# Substitutions in a minibinder against an AbiEi antitoxin domain protein

The target is an AbiEi antitoxin C-terminal domain-containing protein from Bacillota.

Target sequence: MDSGYMKQIRERILAAEDETTFATSDFADIADSATVRQSLNRLVQAGILQRILRGIFVKPKFCSTLNEFVEVNPDAVAKTLARTYHWTITPYGNAALYLSGLSNQKPSIWSYMSNGPYRTYEWNSIRIEFRHRTNKKFIGLSYPTL

Starting binder sequence: GPPPPEVTEAEIRNPNSPYAPHPDDLEDGEDGPNGKTTYYKPPDDDEPKTPQELADFLASRIYLLLKELGLIQ

Predicted starting complex, target first:
């Protein structure tokens, strides 16, 4: 079935680059959350999306040379979570060093300072950790001193 | 530092719990294969307390500076 809402959701996903991470809320302009979730679930069943975490999906990229799907980018997942919940985040520790180019070692734990609640999300031996900070200067949004 | 205590399932489902996630933070549906979400109680303290925590915090500051200068993504 290809309702007007399903068609619009599918078309946006097919137009996106491979490896794009989506949240249910990325389609709130098209339909209500229940309709979007049902549509995204059908696209997972059709193989157009892979579900990573609840409400988080990726448009997969298959690497024919390795005969496997390309690994999901944890930073993209973290940014999608932050966008969904309206959190302000800044990478922390080894994730910050890697994303700054000061380390060439991909972390297995991707930590972020966040003004949101303290949360962890895990899949396939990858962990994202949002570390709550009450004082905004520790997140560093307006005060890049020291 | 160690993570704060986890929010229990009973606390998550009790709308009067001071530790429950905000209803807008909850997502209906299933995690993907091998996916898991863990909720923690708010920590008592924001400040870095060990040299490692200070180093981790300073890495965040360096990241922000480089990004503001346009030297990274």
């Amino acid at each position: 079935m290809d309702s007007g809402y399903m068609k619009q959701i599918r078309e946006r996903i097919l137009a996106a680059e491979d490896e794009t991470t989506f949240a249910t809320s990325d389609f709130a302009d098209i339909a209500d959350s229940a309709t979007v979730r049902q549509s995204l679930n059908r696209l997972v069943q059709a193989g157009i999306l892979q579900r990573i975490l609840r409400g988080i999906f990726v448009k997969p990229k298959f690497c024919s040379t390795l005969n496997e799907f390309v690994e999901v980018n944890p930073d993209a997942v973290a940014k999608t979570l932050a966008r969904t919940y309206h959190w302000t985040i800044t990478p922390y520790g080894n994730a910050a060093l890697y994303l700054s180019g000061l380390s060439n070692q991909k972390p297995s734990i991707w930590s972020y300072m966040s003004n949101g609640p303290y949360r962890t999300y895990e899949w396939n031996s990858i962990r994202i950790e949002f570390r709550h900070r009450t004082n905004k200067k520790f997140i560093g949004l307006s005060y890049p001193t020291l | 530092g160690p993570p704060p205590p986890e929010v229990t399932e009973a606390e998550i489902r009790n709308p009067n719990s001071p530790y429950a996630p905000h209803p807008d933070d909850l997502e209906d549906g299933e995690d993907g294969p091998n996916g898991k979400t863990t909720y923690y109680k708010p920590p008592d303290d924001d400040e870095p307390k060990t040299p490692q925590e200070l180093a981790d915090f300073l890495a965040s500051r360096i990241y922000l500076l480089l990004k503001e200068l346009g030297l990274i993504q």

All structures and outcomes here are computed by a predictive model rather than measured, and real binding may differ.

## Round 1: P43->L + D56->I

In the starting binder, the first template, loop residue P43 rests against target Y118. D56, in helix 3, lies against target Y92 and G93 and shares a backbone hydrogen bond with G93.

By the model, the variant is less likely to bind. L43 finds no stable partner, and I56 keeps only Y92. Either loss could be responsible.

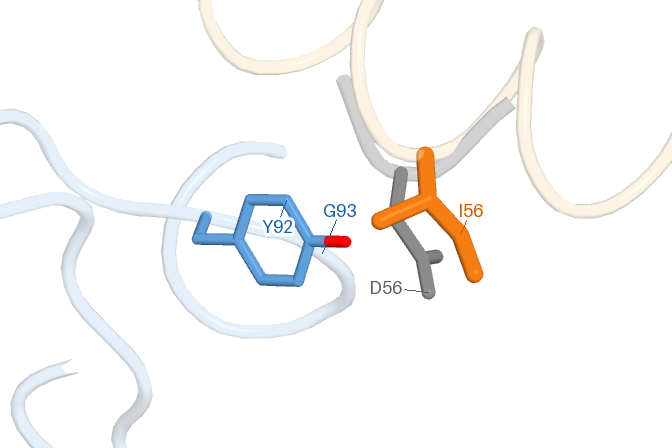
D56->I beside target Y92 and G93, with the old side chain gray, the new one orange and target residues blue. Throughout, dashed lines are the polar contacts of just the one model drawn; only those that persist from model to model count as bonds in the text.

## Round 2: E30->P + Y40->Q

Both positions lie in binder loops. E30 grazes target R51, L53 and R54, while Y40 leans on target Y118 and T120.

The predicted chance of binding is about the same, so the template stays. P30 remains peripheral. Q40 keeps the Y118 contact and hydrogen-bonds to its backbone and to T120, which may offset the missing ring.

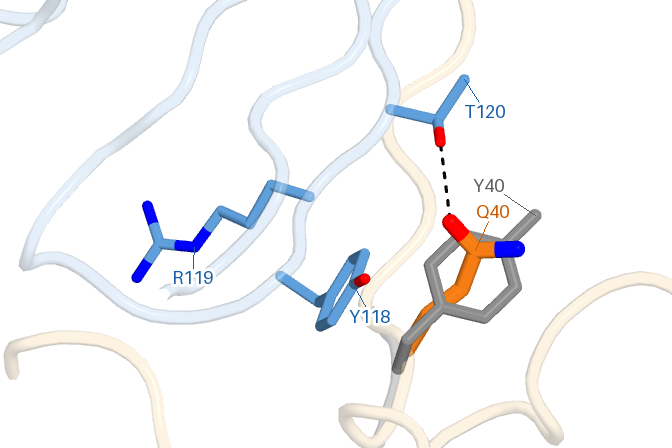
Y40->Q with target Y118, R119 and T120.

## Round 3: D56->L + Y63->T

On binder helix 3, D56 meets target Y92 and G93, and Y63 sits against target P91 and L99.

The model finds this pair far less likely to bind and cannot place the binder reliably. Threonine may be too short to replace the ring, though the two effects cannot be separated.

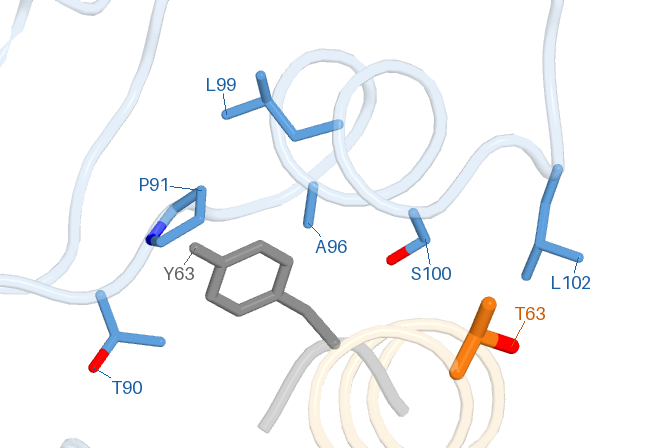
Y63->T, laid onto the template's pose, near target P91 and L99.

## Round 4: Y63->R

Binder Y63, the partner of target P91 and L99, now changes alone.

Binding becomes far less likely by the model, again without a dependable pose. These nonpolar target side chains probably suit an aromatic ring better than a flexible, charged group.

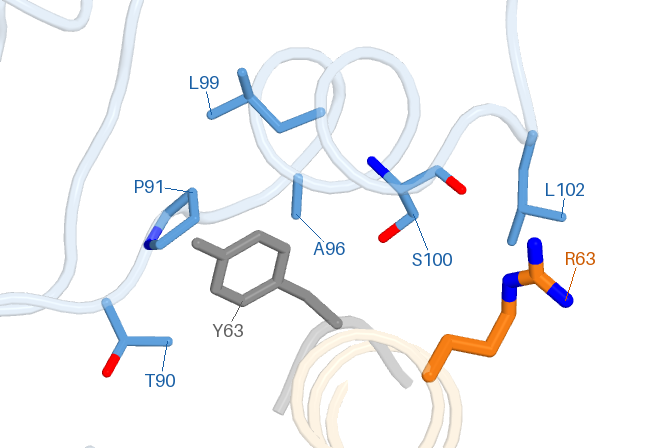
Y63->R, laid onto the template's pose, near target P91 and L99.

## Round 5: P21->D + E27->V + S60->W

Binder loop residue P21 brushes target R119, and E27 in helix 2 contacts target R37. S60 in helix 3 hydrogen-bonds to the backbone of target P91.

This variant is less likely to bind, the model suggests. D21 stays marginal, V27 loses R37, and W60 presses against target T90, Y92 and M113. The binder shifts, losing hydrogen bonds to target I52, R54 and N124, perhaps to accommodate the bulky indole.

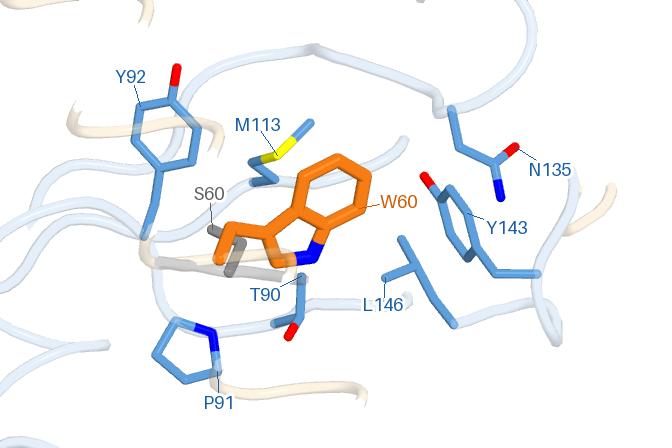
S60->W among target T90, P91, Y92 and M113.

## Round 6: Y40->N

A small amide replaces the binder ring that lies against target Y118 and T120.

The model rates binding about as likely as before, and the template is retained. N40 touches Y118 and bonds to its backbone, while binder D28 gains contact with target R54 and G55. These gains may balance the lost packing.

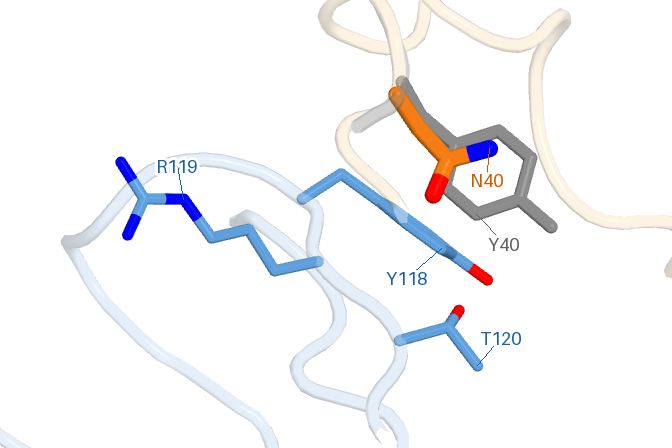
Y40->N with target Y118, R119 and T120.

## Round 7: K36->T

K36, in binder strand 1, pairs backbone to backbone with target E122.

The modelled likelihood of binding hardly moves, and K36 stays. T36 only skims target T120 and Y121, and hydrogen bonds to target I52, R54 and N124 disappear. The contacts do not explain why this costs so little.

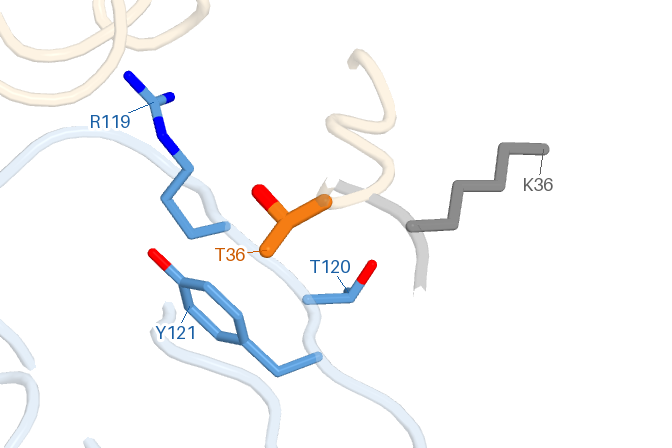
K36->T near target T120 and Y121, with the old binder laid onto the new pose.

## Round 8: G29->W + G32->L + S60->H

In a binder loop, G29 grazes target R54 and G32 shares a backbone hydrogen bond with target I52. Binder S60 bonds to the backbone of target P91.

Together the substitutions make binding far less likely by the model, and no reliable pose emerges. Crowding at position 60 would fit round 5, but losing two flexible glycines could also matter.

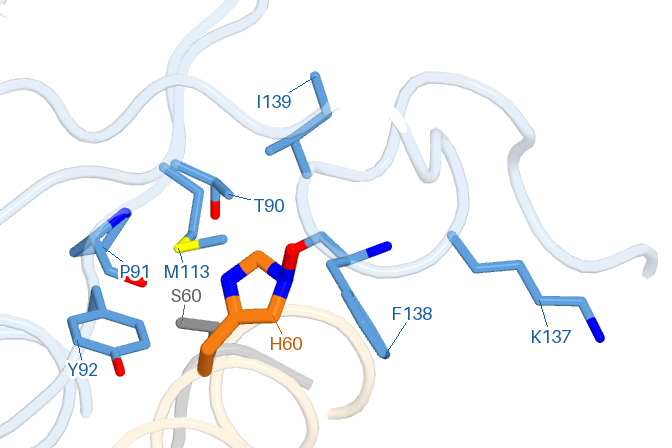
S60->H among target T90, P91, Y92 and M113.

## Round 9: I62->L

I62, on binder helix 3, only just reaches target L102.

The variant is more likely to bind, by the model, and becomes the template. L62 settles against L102, probably because moving the branch point outward improves the nonpolar fit. Leucine also tends to favor helices. Farther away, binder E27 and D28 gain hydrogen bonds to target R37 and T24, respectively.

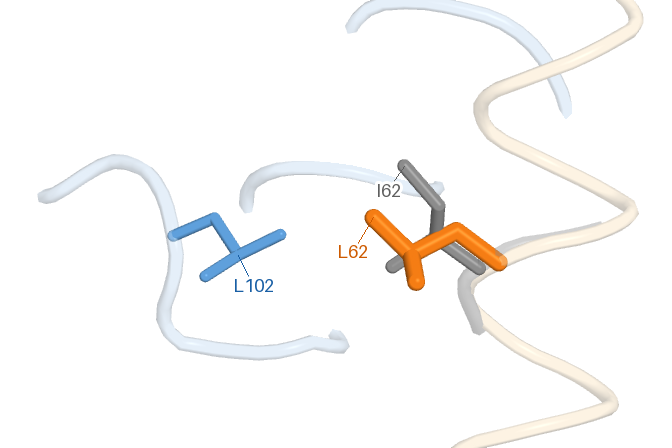
I62->L beside target L102.

## Round 10: H22->Y + P42->N

Neither of these binder loop residues has a lasting target contact.

The model judges the pair more likely to bind, and both enter the template. Y22 nestles against target Y85, W87 and P117 and hydrogen-bonds to W87, a patch suited to a ring with a polar tip. N42 bonds to the backbone of target Y118 and touches target H132. Either new attachment could explain the gain.

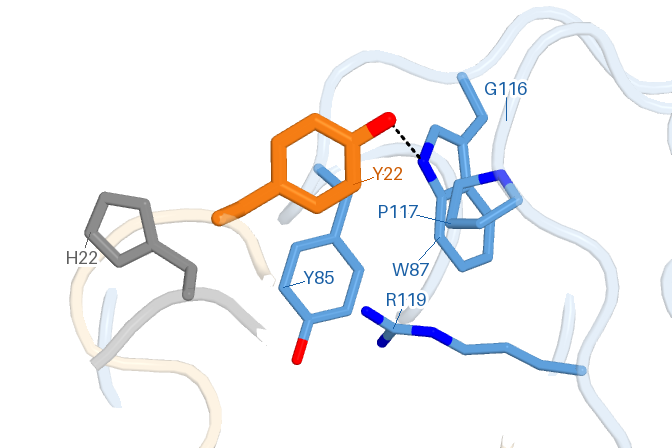
H22->Y with target Y85, W87 and P117.

## Round 11: R61->M + L62->Y

In the template's helix 3, R61 rests on target P144 and L62 on target L102.

Predicted binding becomes less likely. M61 merely brushes target M113 and L141, while Y62 spans target S100 and L102. Binder E27 also loses its salt bridge to target R37, so the extra local packing apparently fails to repay the losses.

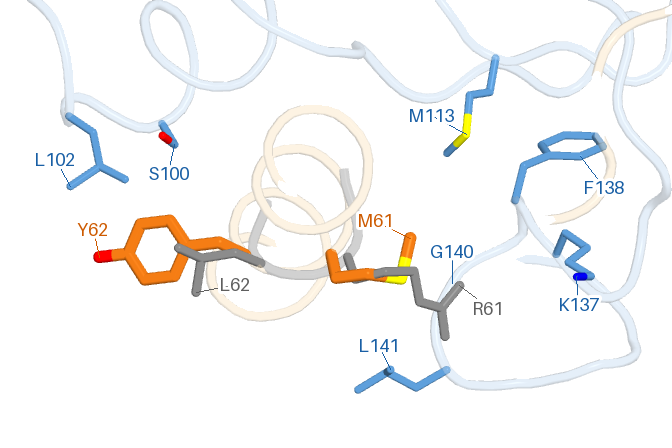
R61->M + L62->Y near target S100, L102, M113 and L141.

## Round 12: L26->W + D28->L + T37->M

In binder helix 2, L26 has no regular partner, while D28 forms a salt bridge with target R37 and contacts target R54 and G55. Binder T37, in strand 1, lies against target Y121.

The result is far less likely to bind, according to the model. The pose moves, L28 loses its contacts, and W26 and M37 scarcely reach the target. Removing a carboxylate from beside two arginines is one plausible cause.

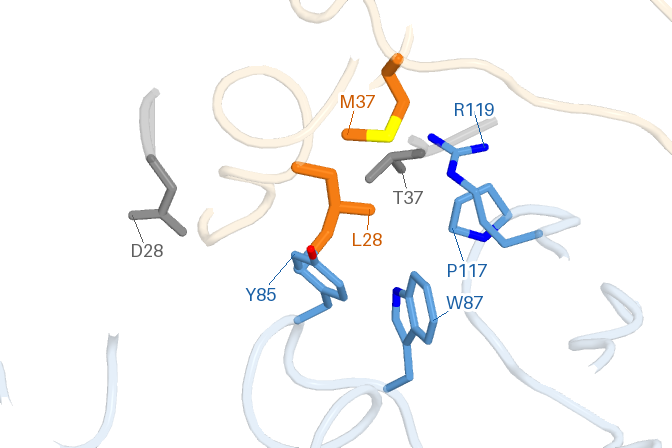
D28->L + T37->M with target P117 and R119, the old binder laid onto the new pose.

## Round 13: Y40->N

In the current template, Y40 lies across target Y118, R119 and T120, with hydrogen bonds to the Y118 backbone and to T120.

By the model, the variant is far less likely to bind. N40 retains only packing with Y118, the pose shifts, and binder D25 loses its salt bridge to target R119. The same substitution is neutral in round 6, which suggests that the ring matters more once it is this extensively engaged.

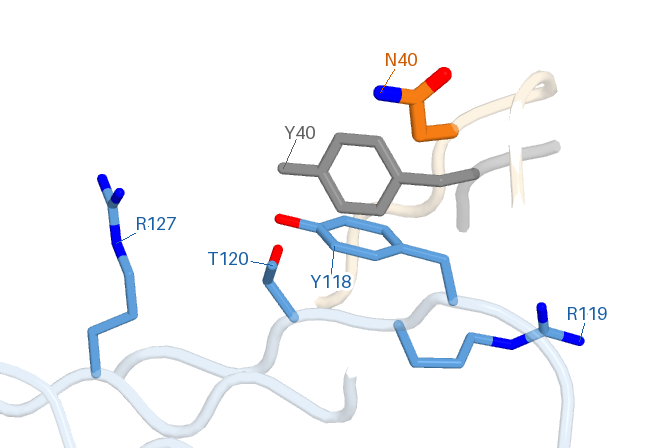
Y40->N with target Y118, R119, T120 and R127.

## Round 14: L26->F + E30->P + G32->P

Binder L26 lacks a stable contact, E30 skims target R51, L53 and R54, and G32 bonds to the backbone of target I52.

With these three, the binder is more likely to bind in the model, and all are carried forward. F26 and P30 only graze R54, whereas P32 trades the hydrogen bond for packing along R51, I52 and L53. The prolines may also stiffen the loop usefully, but no substitution is isolated here.

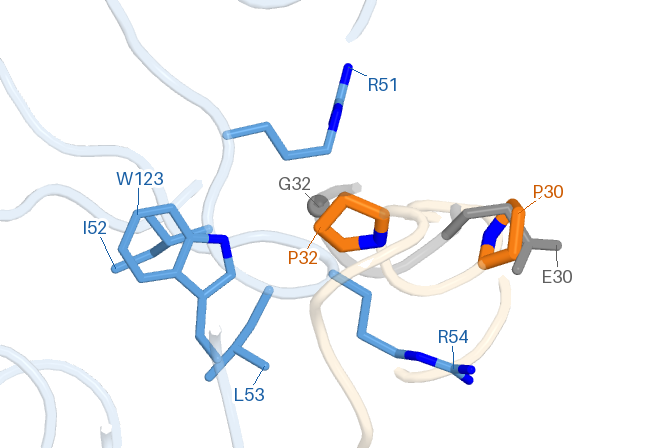
G32->P + E30->P along target R51, I52, L53 and R54.

## Round 15: Y40->N + L62->I

Binder Y40 covers target Y118 through T120, and L62 sits against target L102.

The model makes this combination far less likely to bind. N40 keeps Y118 packing and the T120 hydrogen bond but loses the backbone pairing, and I62 hardly reaches L102. Rounds 9 and 13 suggest that both contribute.

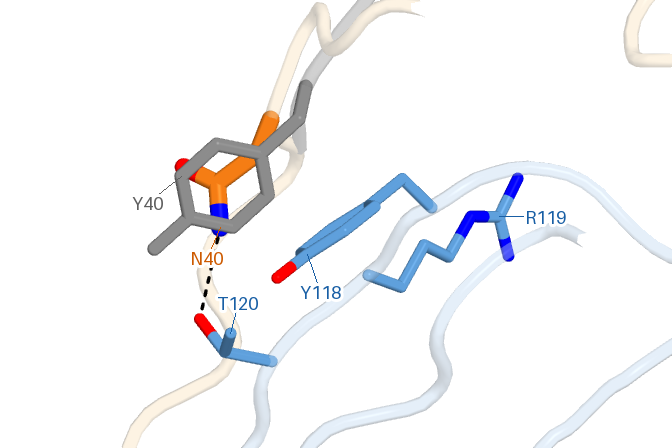
Y40->N beside target Y118, R119 and T120.

## Round 16: Y40->N + A55->F

Binder Y40, on target Y118 through T120, changes alongside A55, a helix 3 residue with no consistent partner.

Binding is predicted to be far less likely. F55 reaches target L97, and N40 holds Y118 but releases R119 and T120. The added nonpolar contact seems unable to make up for the tyrosine.

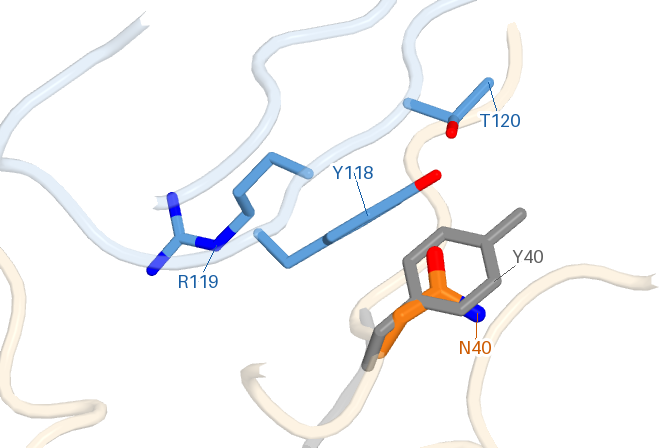
Y40->N near target Y118, R119 and T120.

## Round 17: D24->A + Y40->T + F57->D

D24, in binder helix 2, forms a salt bridge with target R37. Y40 spans target Y118 through T120, and F57 in helix 3 lies against target M113 and F138.

This design is far less likely to bind, by the model. A24 cannot form the bridge, T40 keeps only Y118, and D57 just brushes target Y92 and M113. Each could hurt, including the charge placed beside a nonpolar patch.

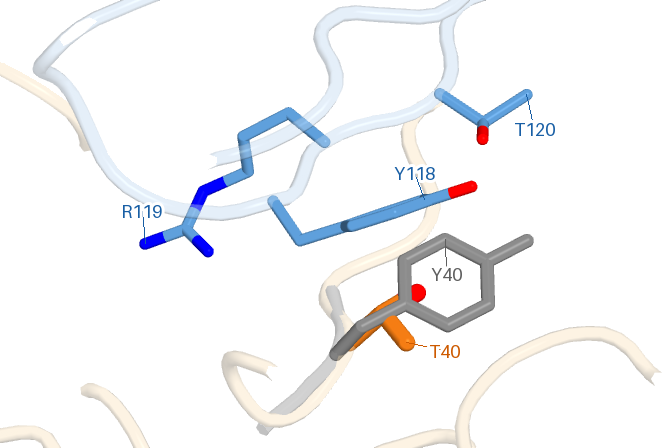
Y40->T with target Y118, R119 and T120.

## Round 18: Y40->N + D44->P

Binder Y40 lies along target Y118 through T120, while loop residue D44 lightly touches target T134.

The model rates the pair far less likely to bind. P44 has no lasting contact, and binder Y22 loses target W87. N40 preserves both hydrogen bonds but packs against Y118 alone, suggesting that polar bonds cannot replace the ring's broad surface in this template. Proline may add its own cost.

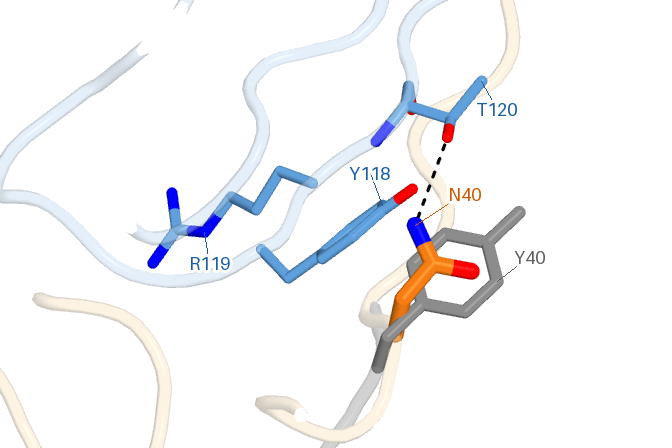
Y40->N alongside target Y118, R119 and T120.

## Round 19: Y22->V + Y39->E

Binder Y22 contacts target Y85, W87, P117 and R119, with a hydrogen bond to W87. Y39, in strand 1, also leans on R119.

Without these rings, binding is far less likely by the model. The binder moves, V22 meets target R54 instead, and E39 finds no stable partner despite its charge complementing arginine. Lost aromatic packing is the likely cause.

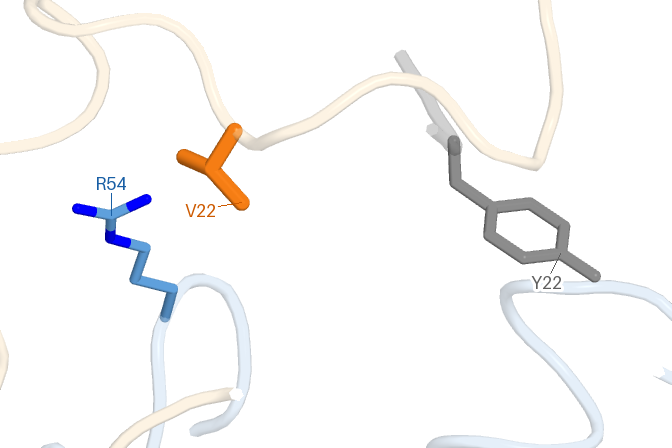
Y22->V with target R54, the old binder laid onto the new pose.

## The final design: H22->Y + L26->F + E30->P + G32->P + P42->N + I62->L

The template from round 14 is the best overall. By the model, it is far more likely to bind than the starting binder, and its interface is predicted with confidence.

Final binder sequence: GPPPPEVTEAEIRNPNSPYAPYPDDFEDGPDPPNGKTTYYKNPDDDEPKTPQELADFLASRLYLLLKELGLIQ

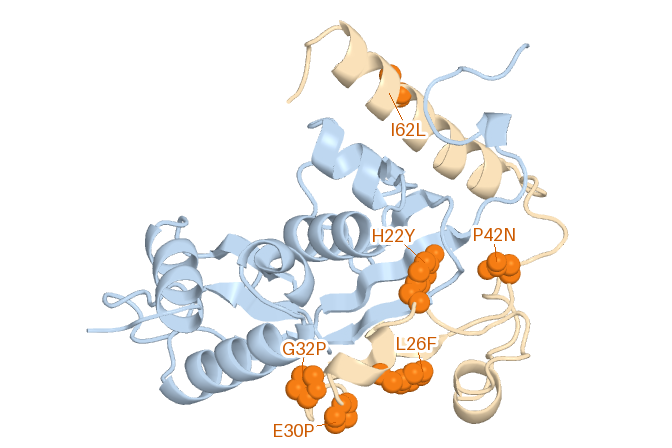
The whole final complex, with the target pale blue, the binder pale orange and side chains that differ from the start as orange spheres.

## What this target wants from a binder

The predictions favor tyrosines at binder positions 22, 39 and 40, covering target Y85, W87 and P117 through T120, beside a binder strand that pairs with the backbone of target T120 and E122. Acidic binder residues at 24, 25, 28 and 31 complement target R37, R54 and R119. Proline at 32 and asparagine at 42 add loop contacts, although each is favored only as part of a combination.

On helix 3, the model prefers aromatic residues at 57 and 63 and leucine at 62, facing nonpolar target side chains, with a small serine at 60. It disfavors arginine at 63 and, once the ring is fully engaged, a small polar residue at 40. Combined substitutions also caution, less directly, against bulk at 60, charge at 57 and removing the acids that face target R37.